The target is D-alanine--poly(phosphoribitol) ligase subunit 2 from Acidobacteriota: MDKRAKITEIIERVSRKKAPGSDESLFDSGLLDSFALPDMVSELEAAFGVKIPDSDLNPRKFDTIERIETYLESLQ

The starting binder is an antibody Fv: VH: QVQLVQSGAEVKKPGASVKVSCKAFGYTSTRGLMHWVRQAPGQGLEWVGWIMLGRGITRYAQKFQGRVTMTRDTSISTAYMELSRLRSDDTAVYYCARDNSPRIDAMDSWGQGTMVTVSS VL: DIQMTQSPSSVSASVGDRVTIACQASQYVEDYLNWYQQRPGKAPQLLIYKASNLYSGVPSRFSGSGSGTDFTLTINSLQPEDFATYYCQQSFFLPRTFGGGTKLEIK

Here is the predicted structure of the unmutated complex.
Amino acid sequence: MDKRAKITEIIERVSRKKAPGSDESLFDSGLLDSFALPDMVSELEAAFGVKIPDSDLNPRKFDTIERIETYLESLQ
Amino acid sequence: QVQLVQSGAEVKKPGASVKVSCKAFGYTSTRGLMHWVRQAPGQGLEWVGWIMLGRGITRYAQKFQGRVTMTRDTSISTAYMELSRLRSDDTAVYYCARDNSPRIDAMDSWGQGTMVTVSS
Amino acid sequence: DIQMTQSPSSVSASVGDRVTIACQASQYVEDYLNWYQQRPGKAPQLLIYKASNLYSGVPSRFSGSGSGTDFTLTINSLQPEDFATYYCQQSFFLPRTFGGGTKLEIK
């Protein structure tokens, strides 16, 4: 149901801004900066009960809401 | 613009722990990353981990997982690294290094280093 | 972990020479590549960030180029204070990783 809604909530909390469209860049757009990535990943781990390997923590894996959702599905 | 001052040199026996402090002076925000990087004598630089100064979130290199703890006390602008169960190959200079700006995304302020010697 | 391979491991050069130092990442790091200088007995200092941006206060004889996996630090017209060890470091992946260093010695 609510993976995308949870992801959107986390992005808005971490960025303090409205989330963009699900295929829009989070990092290239400047919505999230490099300090926000580990913060967002920690929030995602807590919300979805997953452990995200450090090897996956890069801006490309997490650059859009769609990519984040697909990535989390691959873990569950 | 940010100056980092570290605690003094330490001599330890194998099996002991060490806690190194790093105090920041100058303009600092609560947003920033404090990295810890070590350098064994005559060797290169090795990343130990970081602490996000605002929320205290930590990430450690795998080889230190379970032996290192990074903390900070924002009221005195000080970060700490504690390394436990020391062994002789932990002998190194330990640097704190701060990433002050997400636009730079690099370690742009460094402490003077703390020599930790582990000998039997 | 991402391996950062620097070459050469050492170089002898004279004041006034032009020196290039290469750094290769084992995976794509885009432009998340930094260069540091370490003089003997001193802490490292940032020279170049994001592959090609000169850090504040660094002399213009230093420059960086590259993206993806292949990066170069260039020092034009070496000065006596440039004899030091140089490290590349990627900031795209965790753990952060450094190259093995390039020691620049006076000839």
């Amino acid at each position: 149901m609510d993976k995308r809604a949870k992801i959107t909530e986390i992005i808005e909390r971490v960025s303090r801004k409205k989330a963009p469209g699900s295929d829009e860049s989070l990092f290239d757009s400047g919505l999230l900066d490099s300090f926000a990535l580990p913060d967002m990943v920690s929030e995602l781990e807590a919300a979805f009960g997953v452990k995200i390997p450090d090897s996956d923590l890069n801006p490309r894996k997490f650059d859009t809401i769609e990519r984040i959702e697909t990535y989390l599905e691959s873990l569950q | 613009q940010v100056q980092l001052v570290q605690s003094g040199a330490e001599v330890k026996k194998p099996g002991a722990s060490v806690k190194v402090s790093c105090k920041a002076f100058g303009y600092t925000s609560t947003r920033g990353l404090m990295h810890w990087v070590r350098q064994a004598p005559g060797q290169g630089l090795e990343w130990v981990g970081w602490i996000m100064l605002g929320r205290g979130i930590t990430r450690y290199a795998q080889k230190f997982q379970g032996r290192v703890t990074m903390t900070r006390d924002t009221s005195i602008s000080t970060a700490y690294m504690e390394l436990s169960r020391l062994r002789s190959d932990d002998t190194a200079v330990y640097y704190c290094a701060r990433d002050n700006s997400p636009r730079i995304d690099a370690m742009d302020s460094w402490g003077q280093g703390t020599m930790v010697t582990v000998s039997s | 972990d991402i391996q950062m391979t620097q070459s050469p491991s050492s170089v002898s050069a004279s004041v006034g020479d032009r020196v290039t130092i290469a750094c290769q990442a084992s995976q794509y790091v885009e432009d998340y590549l930094n260069w540091y200088q370490q003089r003997p007995g001193k802490a490292p200092q940032l020279l170049i960030y994001k592959a090609s941006n000169l850090y504040s206060g660094v002399p213009s004889r230093f420059s960086g180029s590259g993206s993806g996996t292949d990066f170069t630090l260039t020092i034009n017209s070496l000065q006596p204070e440039d004899f030091a060890t140089y490290y590349c470091q990627q900031s795209f992946f965790l753990p952060r990783t450094f190259g093995g260093g390039t020691k620049l010695e006076i000839k």

Residues are numbered sequentially along each chain, not by an antibody convention. All structures and binding effects described here come from computation, and none has been measured.

The site combines nonpolar side chains with acidic ones. Target F35 meets heavy-chain R31, L33, D99 and P102, while target P38 lies against heavy-chain W50 and M52. Heavy-chain R55 pairs with target D39 and E43, and heavy-chain R59 with target E45 and D54. The light chain covers the target stretch from D54 to R60. Each candidate is compared with the reference, the best design so far, which is initially the starting Fv.

Light-chain F92T, in CDR-L3, is predicted to destabilize the complex greatly. In the reference, the phenylalanine rests against the target loop at N58, P59 and R60. A small, polar threonine probably cannot cover that surface, although the candidate yields no reliable structure in which to check. F92 stays.

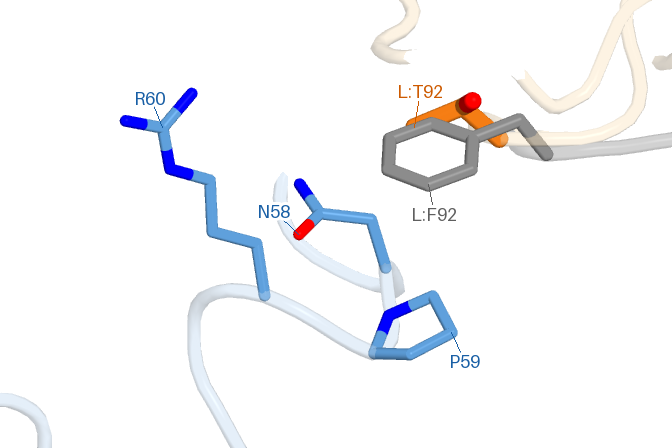
Light-chain F92T, with the old side chain in gray, the new one in orange, and target N58, P59 and R60 in blue. Here and below, any dashes link polar atoms that lie close in one sampled model; the discussion ignores those that don't recur across predictions.

Heavy-chain R31K and light-chain F93Y together are predicted to destabilize the complex. The arginine, in CDR-H1, forms a salt bridge with target D33 and touches target F35, whereas the CDR-L3 phenylalanine only grazes target S55, L57 and N58. Both mutations are conservative, but the candidate's placement is uncertain and their effects cannot be separated. The pair is set aside.

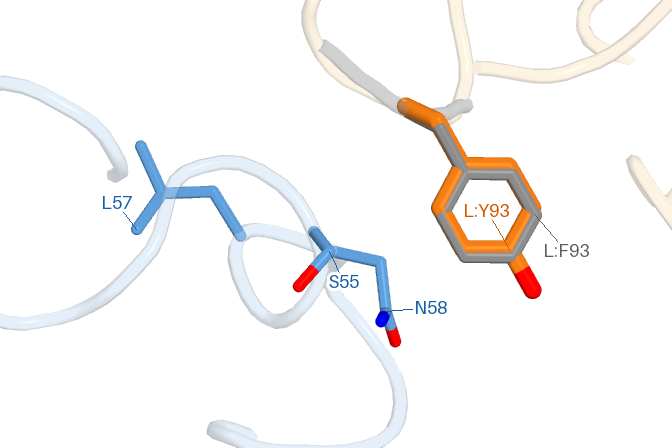
Light-chain F93Y beside target S55, L57 and N58.

Heavy-chain M52R, in CDR-H2, is predicted to stabilize the complex. Methionine lies against target P38 and D39 but cannot complement the aspartate's charge. Arginine forms a salt bridge with D39, and it both touches target F35 and hydrogen-bonds to its backbone. A long, positive side chain apparently suits this border between acidic and aromatic surface. The candidate becomes the reference.

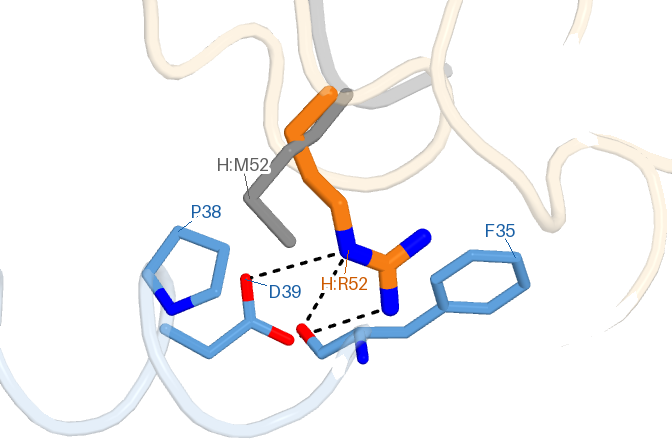
Heavy-chain M52R with target F35, P38 and D39.

In CDR-H3, heavy-chain D99L is predicted to stabilize the complex. Both side chains contact target F35, but leucine offers the ring a hydrocarbon surface and probably avoids the cost of stripping water from a carboxylate. Elsewhere, heavy-chain L33 shifts from target F35 to S34, and light-chain E30 loses its packing against target R60. The mutation is carried forward alongside heavy-chain R52.

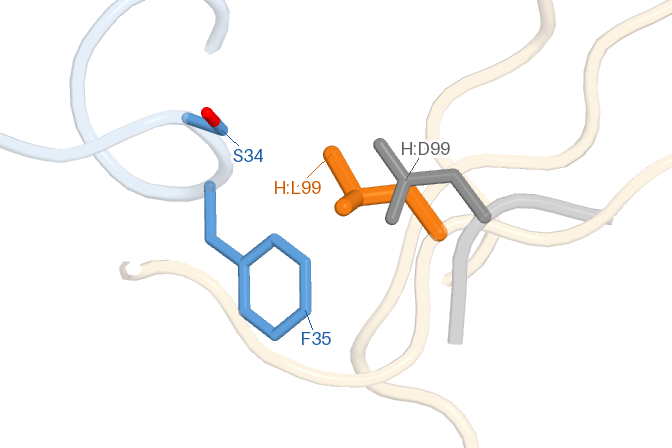
Heavy-chain D99L next to target S34 and F35.

A candidate combining heavy-chain R31K and L99V is predicted to stabilize the complex. By now R31 only leans on target F35, and the lysine makes no lasting contact. Valine keeps the contact with F35, and heavy-chain L33 returns to that ring from target S34, although heavy-chain P102 loses its backbone hydrogen bond to S34. The smaller valine may allow a closer fit around the ring, but neither mutation can be credited alone. Both enter the reference.

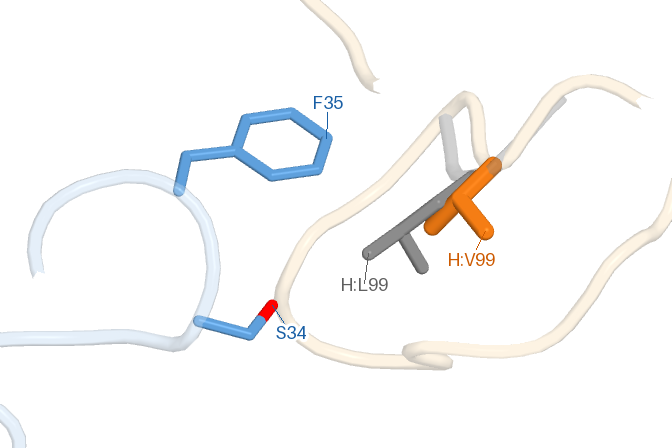
Heavy-chain L99V next to target S34 and F35.

Pairing heavy-chain G32A with light-chain Y32T is predicted to destabilize the complex. In CDR-H1, glycine and alanine alike scarcely reach target F35. In CDR-L1, tyrosine lies against target P59, while threonine finds no steady partner, and heavy-chain D105 also stops packing against target S34. Aromatic rings pair well with proline, so losing the tyrosine is a plausible cause, though it is not tested separately. Neither mutation is kept.

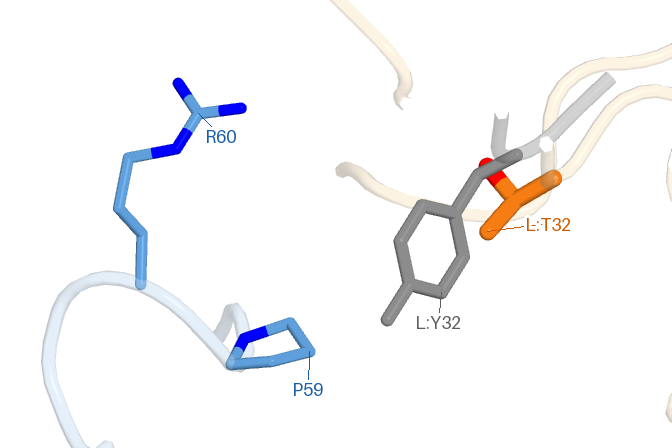
Light-chain Y32T near target P59 and R60.

Heavy-chain R59W with heavy-chain D105K is predicted to destabilize the complex severely. R59, in CDR-H2, forms salt bridges with target E45 and D54, hydrogen-bonds to the backbone of target I52 and touches target L57. D105, in CDR-H3, hydrogen-bonds to target S34. Tryptophan removes a charge suited to its acidic neighbors, and lysine reverses another. Either could be costly, but no dependable arrangement emerges to show how, and the reference stands.

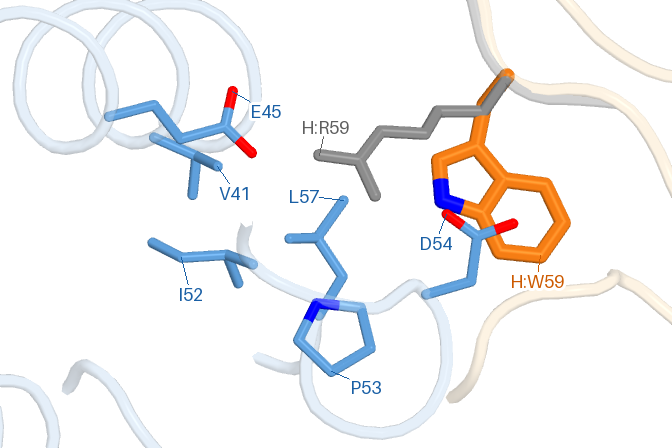
Heavy-chain R59W, laid onto the reference pose, among target E45, I52, D54 and L57.

Light-chain F92N is predicted to destabilize the complex by a wide margin. Where phenylalanine covers target N58, P59 and R60, asparagine merely brushes target L57, N58 and P59, and light-chain Y32 also loses its hold on P59. Taken with the threonine result, this suggests that the loop needs a broad nonpolar partner, which may also help to seat the tyrosine. Phenylalanine is retained.

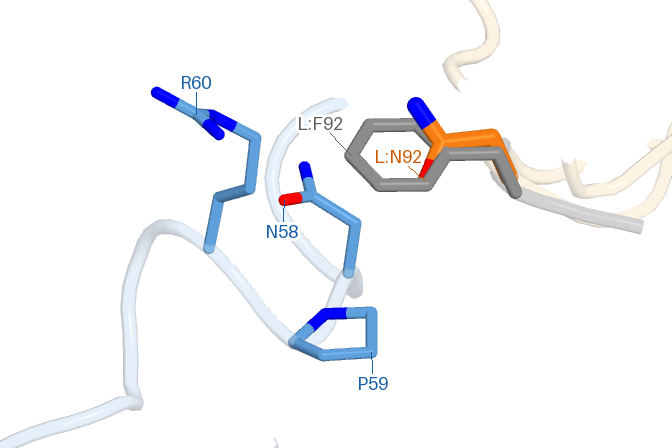
Light-chain F92N facing target N58, P59 and R60.

With heavy-chain S101F, in CDR-H3, the predicted stability of the complex is essentially unchanged. Serine hardly reaches target F35, and even the much larger phenylalanine only skims target S34 and F35. Heavy-chain P102 regains its backbone hydrogen bond to S34 as heavy-chain D105 loses its own bond to that residue. The added ring seems to bury little surface, and the reference keeps serine.

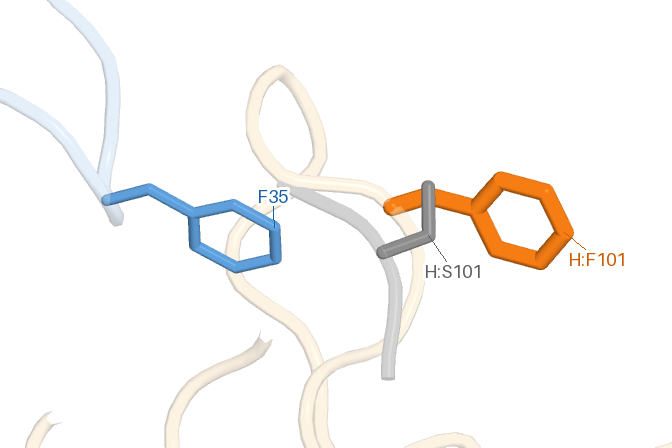
Heavy-chain S101F near target F35.

At the adjacent position, heavy-chain P102F is predicted to destabilize the complex strongly. Proline and phenylalanine both sit against target D33 and F35, so the contacts do not explain the result. Proline restricts the backbone and may hold CDR-H3 in a useful shape, a role that phenylalanine could not fill. The candidate is dropped.

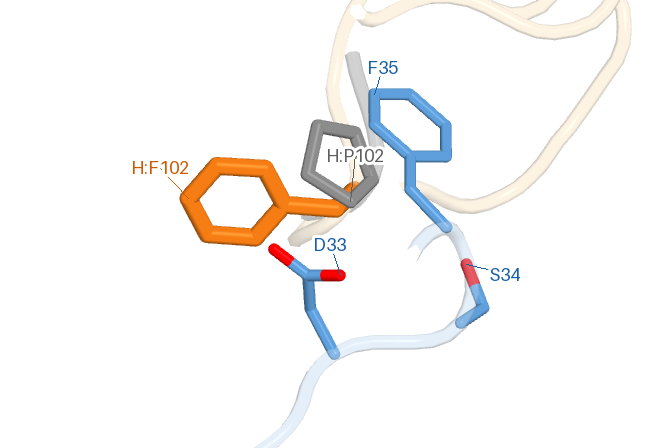
Heavy-chain P102F with target D33, S34 and F35.

The CDR-H2 mutation heavy-chain I57Q is predicted to destabilize the complex. Glutamine preserves isoleucine's contact with target S42 and adds hydrogen bonds to target D39 and the backbone of target P38. Light-chain F93 also settles against target N58, while heavy-chain D105 loses its packing with target S34. The new hydrogen bonds may not repay the cost of taking an amide out of water. Isoleucine remains.

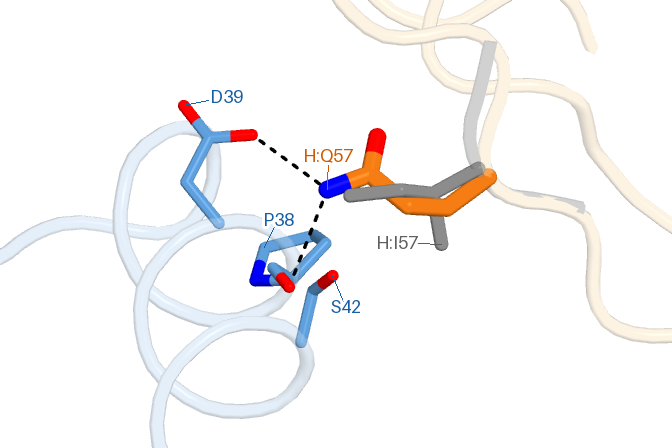
Heavy-chain I57Q beside target P38, D39 and S42.

Together, heavy-chain R59K and P102D are predicted to destabilize the complex greatly. Lysine retains the positive charge but lacks the branched head with which arginine can reach target E45, D54 and the I52 backbone. Aspartate gives up proline's rigidity and could be repelled by target D33. These remain possibilities, since the candidate cannot be positioned with confidence and the mutations arrive together. Neither is adopted.

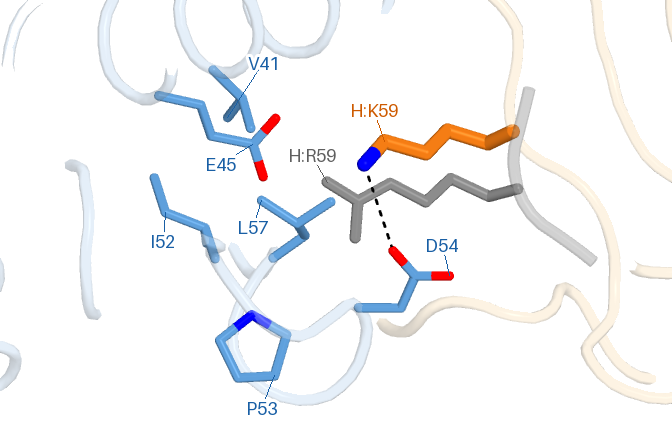
Heavy-chain R59K among target E45, I52, D54 and L57.

Combining heavy-chain W50L and R59M, both in CDR-H2, is predicted to destabilize the complex sharply. Leucine loses the contact that tryptophan makes with target P38. Methionine touches target P38 and L57 but supplies none of arginine's salt bridges or hydrogen bonding, and light-chain E30 loses its salt bridge to target R60 as well. New packing by heavy-chain K31 and L33 and light-chain F93 apparently cannot compensate. The loss cannot be assigned to either mutation, and the reference is unchanged.

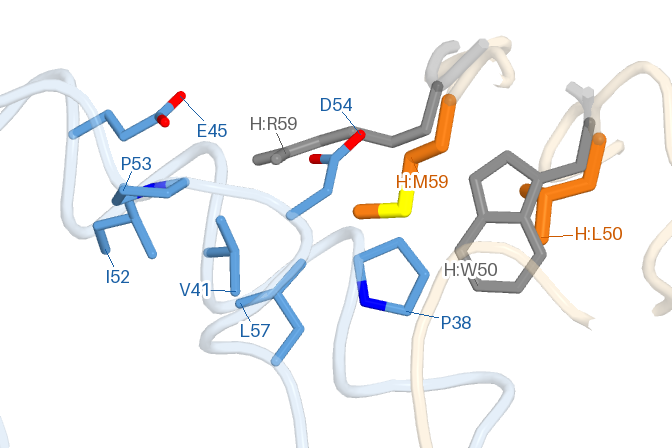
Heavy-chain W50L and R59M with target P38, E45, D54 and L57.

In CDR-H1, heavy-chain L33Q is predicted to destabilize the complex. Like leucine, glutamine contacts target F35, and it adds a hydrogen bond to the backbone of target S34, while heavy-chain R52 gains contact with target P38. As at heavy-chain position 99, the surroundings of F35 seem to favor a nonpolar side chain, here even over an extra hydrogen bond. Leucine is kept.

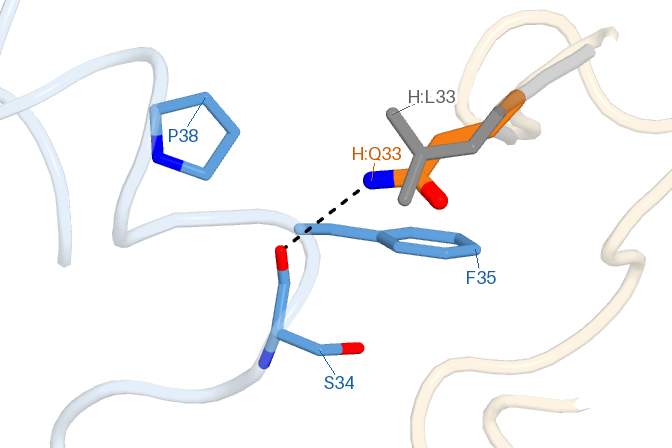
Heavy-chain L33Q near target S34, F35 and P38.

Heavy-chain I57L is predicted neither to stabilize nor to destabilize the complex appreciably. Both isomers rest against target S42. Set beside the glutamine result, this suggests that nonpolar character matters more here than the position of the branch. The reference does not change.

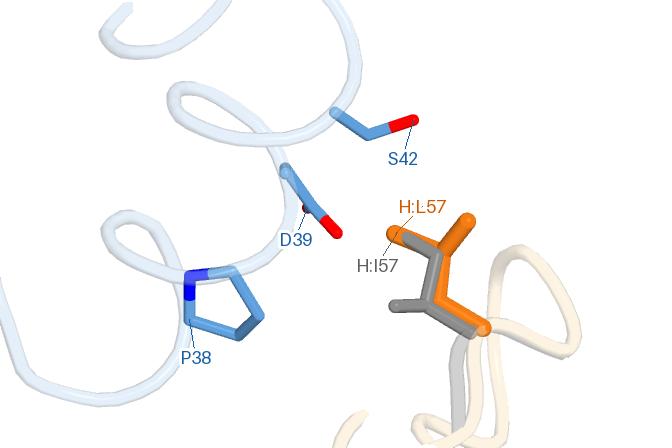
Heavy-chain I57L beside target P38, D39 and S42.

The best design overall carries heavy-chain R31K, M52R and D99V, and is predicted to form a far more stable complex than the starting Fv: VH: QVQLVQSGAEVKKPGASVKVSCKAFGYTSTKGLMHWVRQAPGQGLEWVGWIRLGRGITRYAQKFQGRVTMTRDTSISTAYMELSRLRSDDTAVYYCARVNSPRIDAMDSWGQGTMVTVSS VL: DIQMTQSPSSVSASVGDRVTIACQASQYVEDYLNWYQQRPGKAPQLLIYKASNLYSGVPSRFSGSGSGTDFTLTINSLQPEDFATYYCQQSFFLPRTFGGGTKLEIK

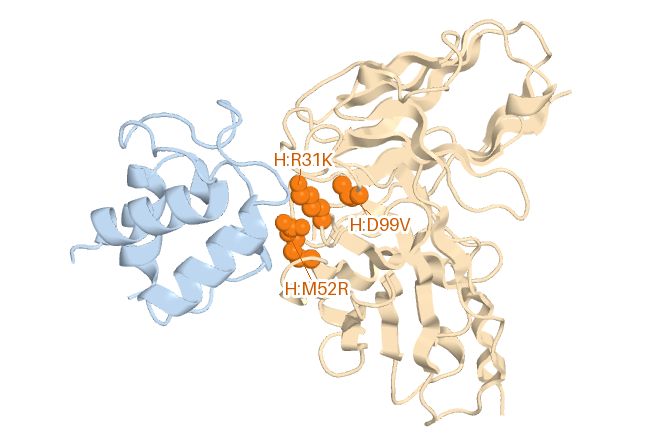
The whole final complex, with the target in pale blue, the binder in pale orange and the side chains that differ from the start as orange spheres.

Against this target, the predictions favor nonpolar cover for the exposed rings and arginine opposite the acids. Target F35 is best served by compact residues, namely heavy-chain L33, V99 and P102. Aromatic side chains meet the target's prolines, with heavy-chain W50 on P38 and light-chain Y32 and F92 on P59, although only F92 is varied alone. Heavy-chain R52 complements target D39, and heavy-chain R59 spans target E45 and D54, with the evidence for R59 coming from paired mutations. Heavy-chain R55 and light-chain E30 supply further modelled salt bridges whose value is untested, and heavy-chain position 57 accepts either isoleucine or leucine.

The predictions disfavor small polar residues at light-chain position 92, replacement of heavy-chain P102 or R59, aspartate at heavy-chain position 99, and glutamine at heavy-chain position 33 or 57, even where it adds hydrogen bonds.